User: The target is 39S ribosomal protein L52, mitochondrial.

Target sequence: MIIKTFNRSLTASFFIARVGNVGKPMWKPYTANNSYMVISEQPDIDFQRVKIAYESGAFKPYTFGTCQPFIRLRDVVKVVACCGDINERHLKQVALLESYLEQEQKKLDKQRILLKEMQKAIFSNR

Starting binder: NVDEAIDLILSALLSYFRETDELLKRLRERAAEEGGSDEIVRIAEIKFRRKRQRIFRRAIKRISRIIMKDAAASRASQ

Here is the predicted structure of the unmutated complex.
Amino acid sequence: MIIKTFNRSLTASFFIARVGNVGKPMWKPYTANNSYMVISEQPDIDFQRVKIAYESGAFKPYTFGTCQPFIRLRDVVKVVACCGDINERHLKQVALLESYLEQEQKKLDKQRILLKEMQKAIFSNR
Amino acid sequence: NVDEAIDLILSALLSYFRETDELLKRLRERAAEEGGSDEIVRIAEIKFRRKRQRIFRRAIKRISRIIMKDAAASRASQ
């Protein structure tokens, strides 16, 4: 995969956060200045590789600043170089866990909505 | 061993989910028998699901660290 500074003239496969949640992969950029562009022939696989690097904390040693953390392009390239050695079976295991977490979040959101509706009904009877 | 460590974490997670699902089922049954408040049961379910989310996120981070360490070791040995 090829990593570049943001350029509106280029089409990226996905993006990596430069500022804030440093190293987080994203399908859409926050803003032009806060994202690195990724060009990949295997975007779904490479996205998951970067996601695992992000979740592992691999970008933390290269992160500058305390109030608004950021990372330099050359340091992103160093971390991403290691991602290519991630076993495909492990990519699938993490992806499966992430899908279960997403399902659990949906259930939690639904329960919170139902609780708020229940509380409104109680207060309406007073 | 990387695969064994990952399998252990996954097995523990599945066991925890099975146990907490059973606890929620018993909570609902007890509340129904005693005429308990649906609100109290709903609050308990929210608390259980929040805790499951935290554990699940921690498991993902732990597994990701194991995977990255293995990938780094493989790269160094080339």

All structures and binding outcomes here are computed predictions, not measurements.

With binder edits Arg42 to Tyr and Arg52 to Lys, does the design attach better than before?

Model: No, it is predicted to attach about as before. Tyr42 gives up arginine's hydrogen bond to target Gln111, but stays against target Leu114 and Leu115 and reaches Met118. Binder Glu45 and Arg49 now bond to that glutamine, which may compensate. Lys52 preserves the salt bridge to target Glu104. The start remains the running best.

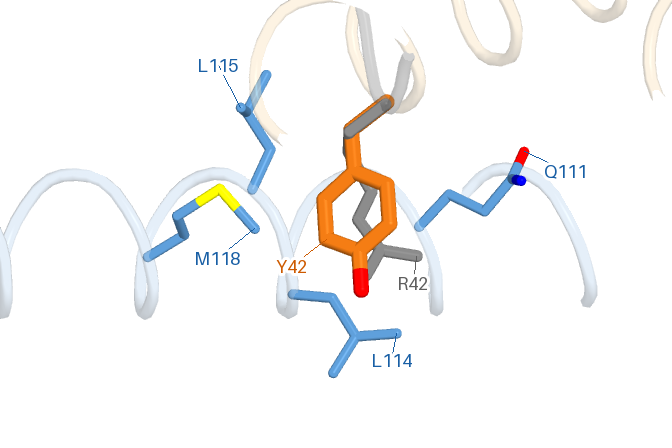
Binder Arg42 to Tyr, with the old side chain gray, the new one orange, and target Gln111, Leu114, Leu115 and Met118 blue. Throughout, dashed lines are the polar contacts of just the one model drawn; some don't hold up in repeat predictions, and the text doesn't count them.

User: If we swap in Leu24 to Lys, does the binder hold on any differently?

Model: Not really; the predicted hold is about the same. Position 24, in the binder's first helix, makes no lasting target contact as either residue, which probably explains the tolerance. The edit is not kept.

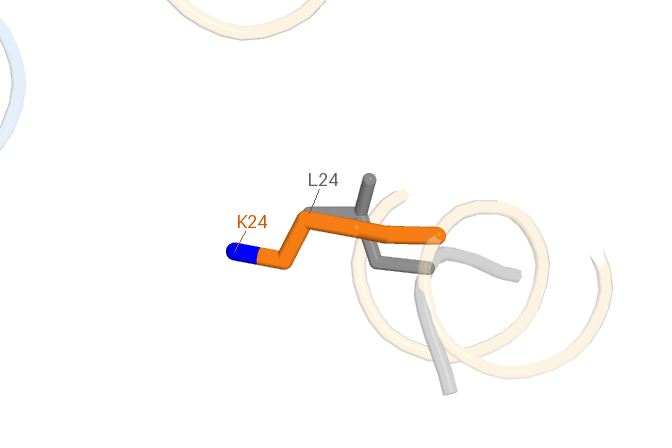
Binder Leu24 to Lys, with no target residue near enough to draw.

User: How would Ile67 to Lys with Met68 to Phe change the binder's interaction with the target?

Model: They would greatly weaken it, according to the prediction. In the running best, these second-helix residues both lie against target Ile52 and Ile86. The edited binder cannot be placed reliably, so its contacts are unknown. A charge or a rigid ring may fit this greasy patch poorly, but neither edit can be blamed alone. Both are dropped.

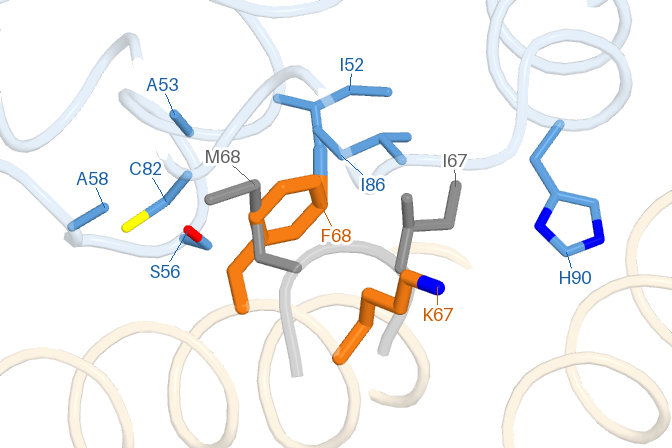
Binder Ile67 to Lys and Met68 to Phe, with target residues including Ile52, Ile86 and His90.

User: After Arg50 to Glu and Gln53 to Ala, does the binder attach better?

Model: Yes, it is predicted to attach better. Binder Arg50 sits near target Arg112, positive against positive, whereas Glu50 forms a salt bridge with it and still touches target Leu108. Ala53 loses glutamine's hydrogen bond to target Gln105 and only grazes the surface. Elsewhere, binder Asp7 gains bonds to target Arg89 and Gln93. Turning repulsion into attraction is a plausible explanation, though the edits are not separated. Both enter the running best.

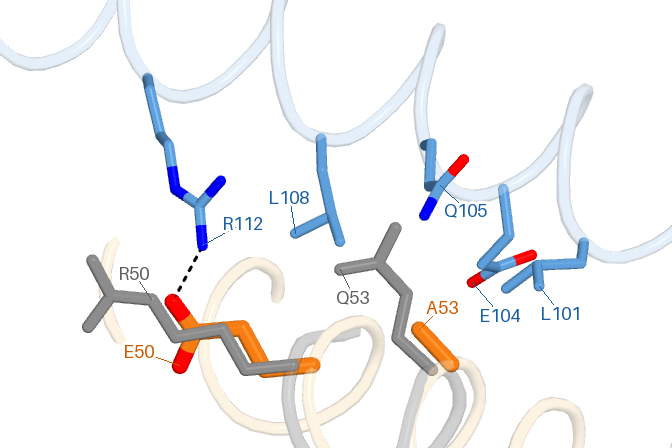
Binder Arg50 to Glu and Gln53 to Ala, with target Leu101, Glu104, Gln105, Leu108 and Arg112.

User: If we swap in Arg52 to Tyr, does the binder's hold change?

Model: Yes, it loses hold in the prediction. Tyr52 still touches target Glu104 but cannot form arginine's salt bridge. Since the earlier design with lysine keeps that bridge and fares about the same, positive charge seems to matter here. Arg52 stays.

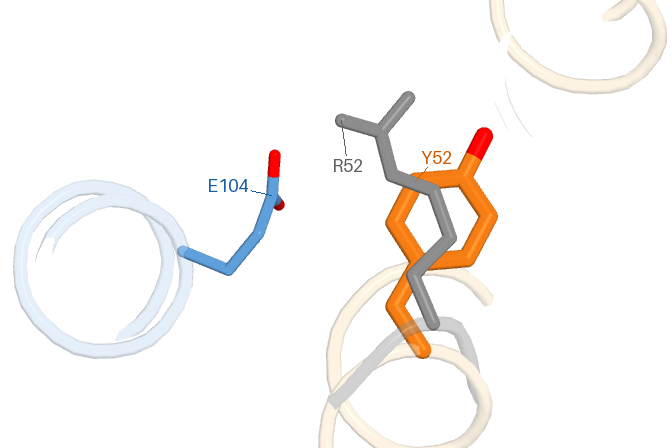
Binder Arg52 to Tyr, beside target Glu104.

User: How would binder Asp38 to Pro change the interaction?

Model: It is predicted to strengthen it. Both residues rest on target Met118, and binder Arg75 loses a hydrogen bond to the backbone of target Ala81, so the contacts do not explain the gain. Proline may suit this spot near the start of the second helix, or offer methionine a less polar neighbor. Pro38 joins the running best.

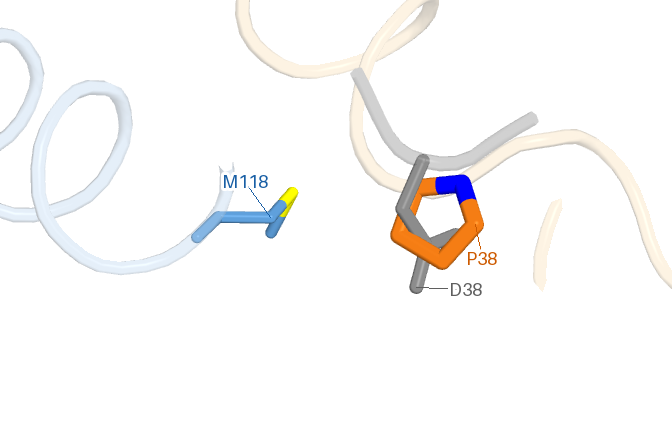
Binder Asp38 to Pro, beside target Met118.

User: Does the binder attach better after Leu14 to Tyr and Ile46 to Trp?

Model: No, its predicted attachment is far weaker. Tyr14 hardly reaches target Tyr100, which leucine lies against. Trp46 keeps isoleucine's contacts with target Gln111 and Leu115 but trades Arg112 for Leu108. Binder Asp7 also loses its bonds to target Arg89 and Gln93. The larger rings may disturb how the helices sit, though their separate effects are unknown. Neither is kept.

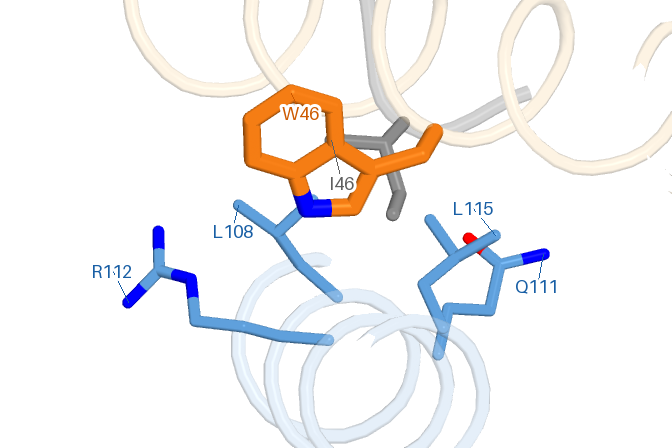
Binder Ile46 to Trp, with target Leu108, Gln111, Arg112 and Leu115.

User: With Arg42 to Leu swapped in, does the binder hold on differently?

Model: Yes, it is expected to hold less well. Leu42 stays against target Leu114 and Leu115 but cannot make arginine's hydrogen bond to Gln111. Far away, binder Asp3 loses its bonds to target Arg89 and His90. The earlier tyrosine design also lacks the bond from position 42 without suffering, so that loss is probably not the whole explanation. Arg42 stays.

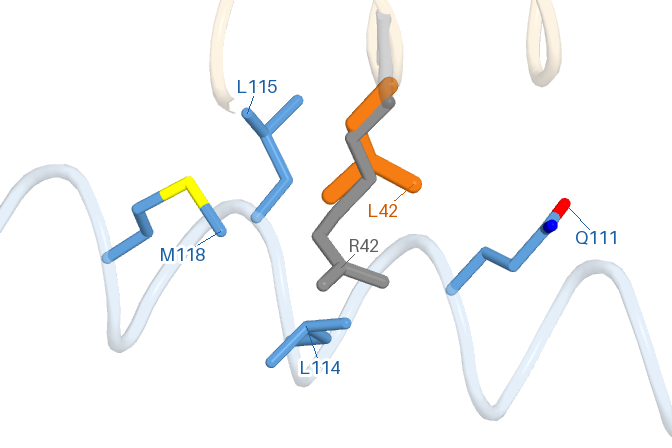
Binder Arg42 to Leu, with target Gln111, Leu114, Leu115 and Met118.

User: How would pairing binder Arg42 to Leu with Ser64 to Asn change the interaction?

Model: It would weaken the modelled interaction. Leu42 again lacks the hydrogen bond to target Gln111. Binder Ser64 nestles against target Ile52, Glu55 and Ser56, while Asn64 retains only Ile52. Because the leucine edit is unfavorable alone, asparagine's own effect is unclear. Both are set aside.

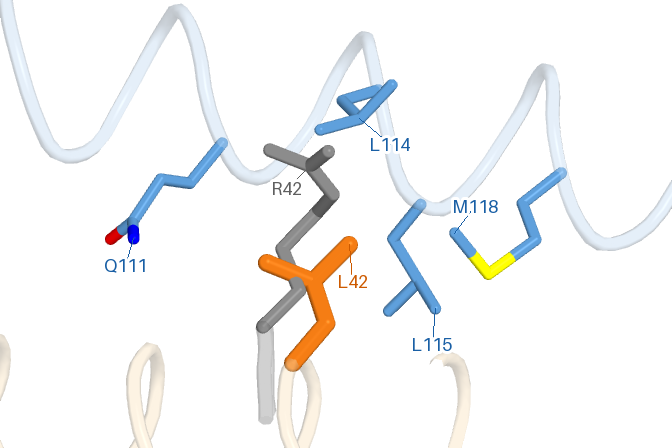
Binder Arg42 to Leu in the paired design, with target Gln111, Leu114, Leu115 and Met118.

User: After Arg49 to Lys and Ala71 to Lys, does the binder attach better?

Model: No, it is predicted to attach much less well. Lys49 keeps contact with target Leu108 but loses arginine's salt bridge to Glu104. Lys71 touches target Asp85, as alanine does, and adds a hydrogen bond to its backbone and contact with Ile86. Meanwhile, the binder's first helix loses links to target Arg89, His90 and Gln93. Those losses may outweigh the local gains, but neither edit is isolated. The running best stands.

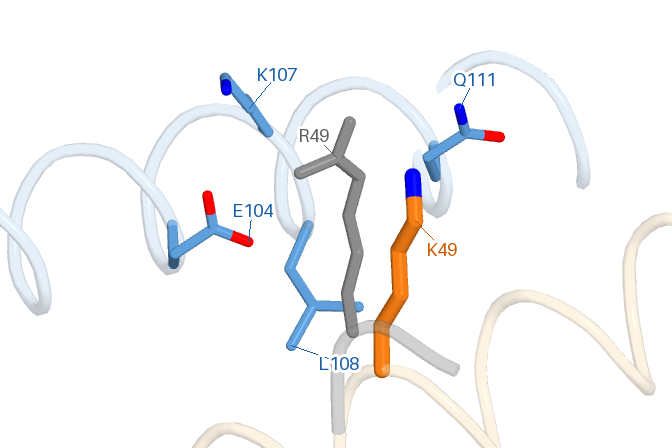
Binder Arg49 to Lys, with target Glu104, Lys107, Leu108 and Gln111.

User: If we swap in Arg57 to Glu, does the binder hold on any differently?

Model: Not really; the computed hold is much the same. Glu57 lacks arginine's hydrogen bond to target Gln105 but still leans on Leu101, suggesting that neither the bond nor the charge matters much. Arg57 is retained.

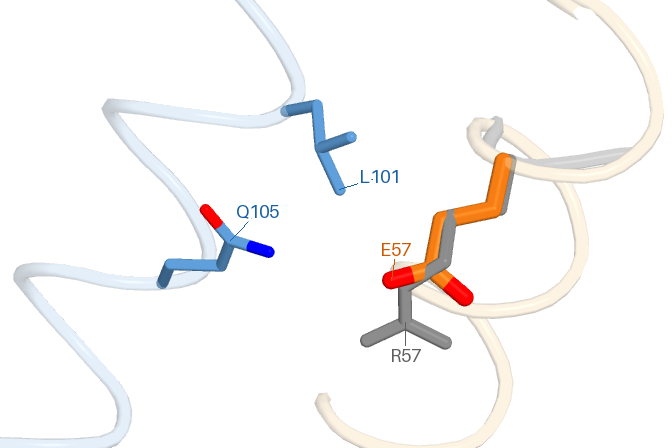
Binder Arg57 to Glu, with target Leu101 and Gln105.

User: How would binder Asp3 to Glu and Phe17 to Leu change the interaction?

Model: They likely wouldn't change it, by the prediction. Glu3 preserves aspartate's salt bridge to target Arg89 and hydrogen bond to His90. Leu17 loses phenylalanine's contact with target Tyr100, which appears dispensable in this pairing. Neither edit is carried forward.

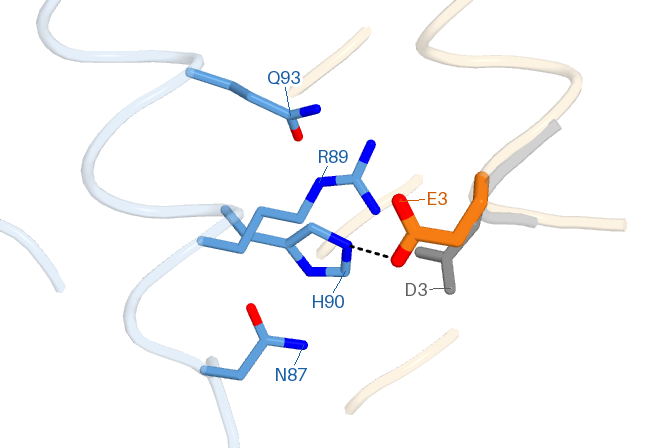
Binder Asp3 to Glu, with target Asn87, Arg89, His90 and Gln93.

User: Does the binder attach better with Ile6 to Val and Ile63 to Met?

Model: Yes, predicted attachment improves. Binder Ile63 only brushes target Val94 and Leu97, whereas Met63 settles against both and Gln93. Val6 keeps isoleucine's contact with target His90 and adds Gln93. Methionine's longer, flexible chain plausibly fills a hydrophobic gap, although valine may contribute too. This design becomes the running best.

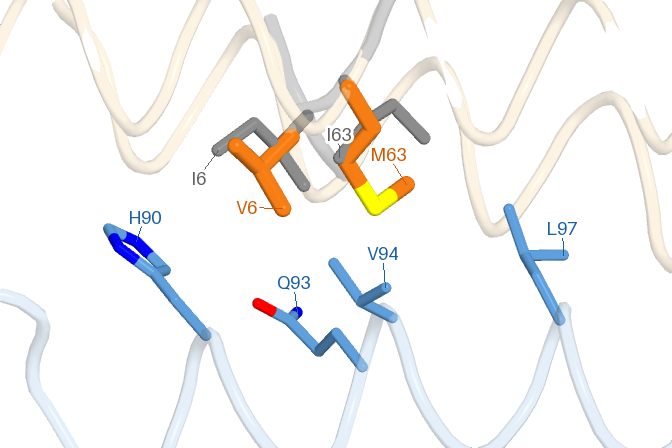
Binder Ile6 to Val and Ile63 to Met, with target His90, Gln93, Val94 and Leu97.

User: If we swap in Arg49 to Ile and Ala59 to Gly, does the binder's hold change?

Model: Not really; it is predicted to stay similar. Ile49 still meets target Glu104, Lys107 and Leu108. It loses arginine's salt bridge to the glutamate but also removes a positive charge near the lysine, so the effects may cancel. Gly59 gives up only alanine's faint contact with target Leu97. Neither is kept.

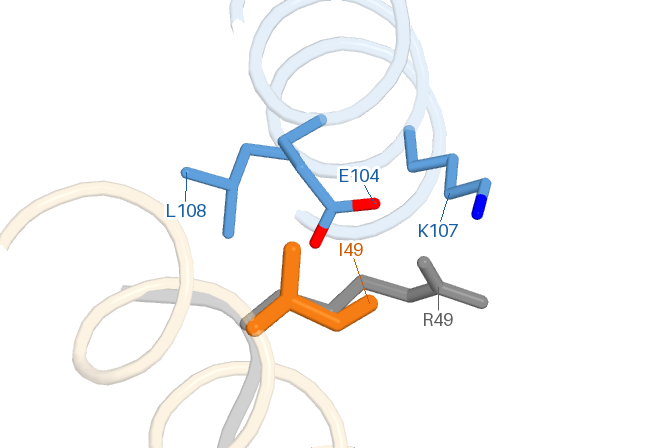
Binder Arg49 to Ile, with target Glu104, Lys107 and Leu108.

User: How would binder Lys61 to Glu change the interaction?

Model: It is expected to make little difference. Lys61 only skims target Glu55 and Ser56. Glu61 puts a negative charge near that target glutamate, but water may screen the repulsion at this edge of the interface. Lys61 stays.

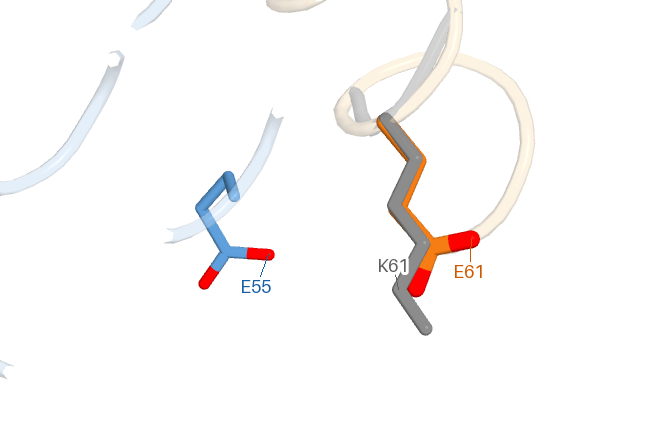
Binder Lys61 to Glu, beside target Glu55.

User: After Leu14 to Ser and Met68 to Ser, does the binder attach better?

Model: No, it attaches far less well in the prediction. Ser14 loses leucine's contact with target Tyr100. Binder Met68 fits among target Ile52, Ala53, Ser56, Cys82, Cys83 and Ile86, while Ser68 offers only a hydrogen bond to target Ser56. Lost hydrophobic contact is the likely cost, though its division between the sites is unknown. Both edits are dropped.

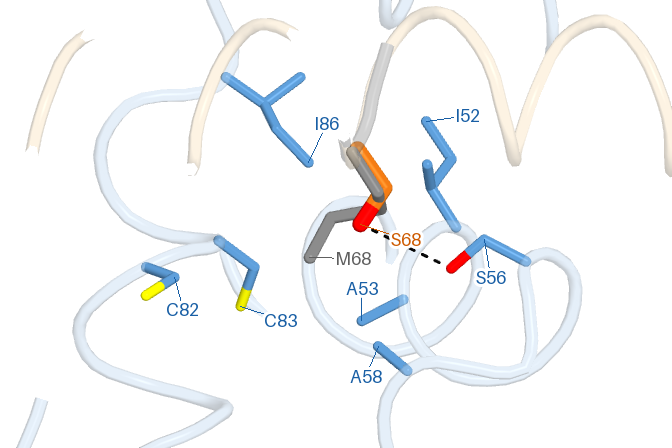
Binder Met68 to Ser, with target residues including Ile52, Ser56, Cys82 and Ile86.

User: With Glu45 to Lys and Met63 to Gln swapped in, does the binder hold on differently?

Model: Yes, its predicted hold weakens. Lys45 touches target Gln111 just as glutamate does. Gln63 hydrogen-bonds to target Gln93 and still meets Leu97, but loses methionine's contact with Val94. That fits a preference for a nonpolar chain at binder position 63, although the charge reversal at 45 could also matter. The running best is unchanged.

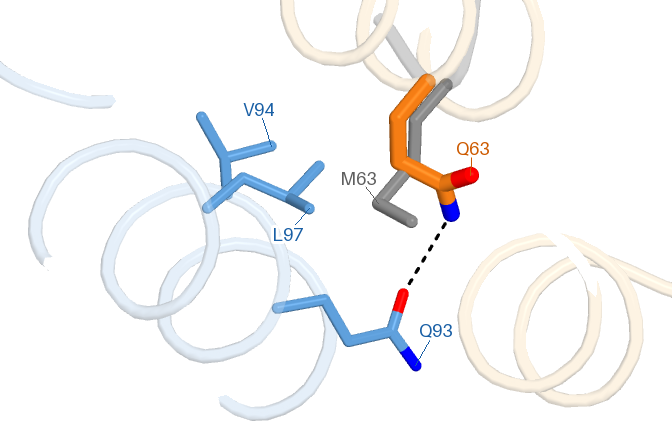
Binder Met63 to Gln, with target Gln93, Val94 and Leu97.

User: How would binder Arg57 to Lys change the interaction?

Model: It likely wouldn't change the predicted binding. Lysine lies against target Leu101, as arginine and glutamate do, suggesting that the carbon stretch of any of these side chains suffices. The edit is not kept.

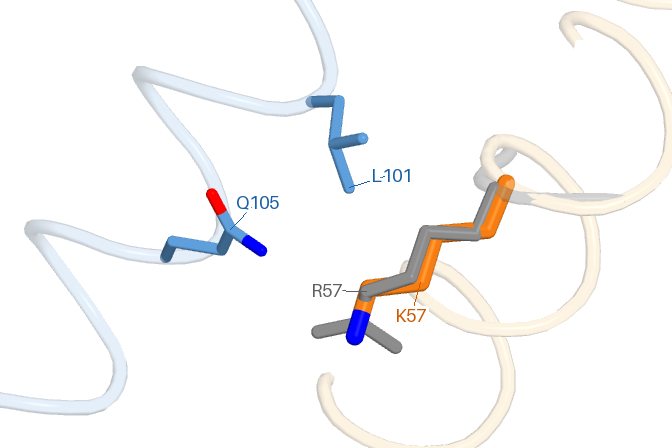
Binder Arg57 to Lys, with target Leu101 and Gln105.

User: Which design is best overall?

Model: It is the binder carrying Ile6 to Val, Asp38 to Pro, Arg50 to Glu, Gln53 to Ala and Ile63 to Met. It is predicted to bind far better than the start, and its interface is modelled with confidence.

Final binder: NVDEAVDLILSALLSYFRETDELLKRLRERAAEEGGSPEIVRIAEIKFREKRARIFRRAIKRMSRIIMKDAAASRASQ

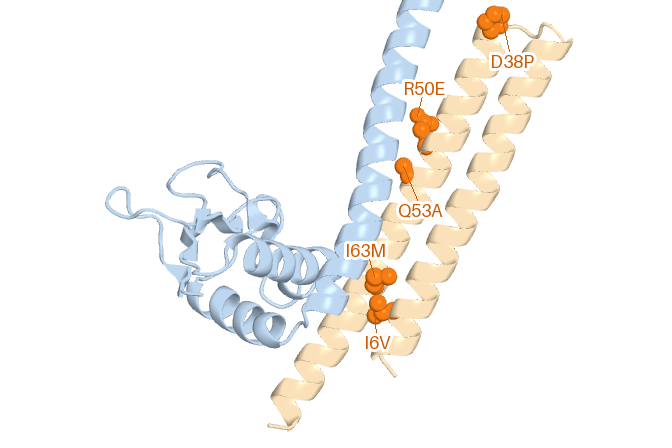
The whole final complex, with the target pale blue, the binder pale orange, and side chains that differ from the start as orange spheres.

User: What does this target want from a binder?

Model: The predictions favor a long hydrophobic face on the binder's second helix. Binder Ile67 and Met68 cover the patch around target Ile52 and Ile86, while binder Phe56, Ile60 and Met63 surround target Leu97, with a flexible nonpolar chain apparently suiting position 63. Toward the other end, binder Ile46 meets target Leu115, and binder Pro38, the only edit shown to help alone, meets target Met118. From the first helix, Leu10 and Leu14 add contact with target Leu97 and Tyr100, respectively.

Around that face, they favor complementary charges: acidic binder residues at 3 and 7 for target Arg89, glutamate at 50 for target Arg112, and a positive residue at 52 for target Glu104. Binder positions 24, 57 and 61 tolerate the substitutions tried.

They argue against binder Leu42 and Tyr52. With less certainty about individual causes, since these edits come in pairs, they also disfavor bulky rings at binder positions 14, 46 and 68, serine at 14 and 68, glutamine at 63, lysine at 67, and lysines at 49 and 71 together. Overall, they favor preserving close hydrophobic contact over trading it for a new hydrogen bond.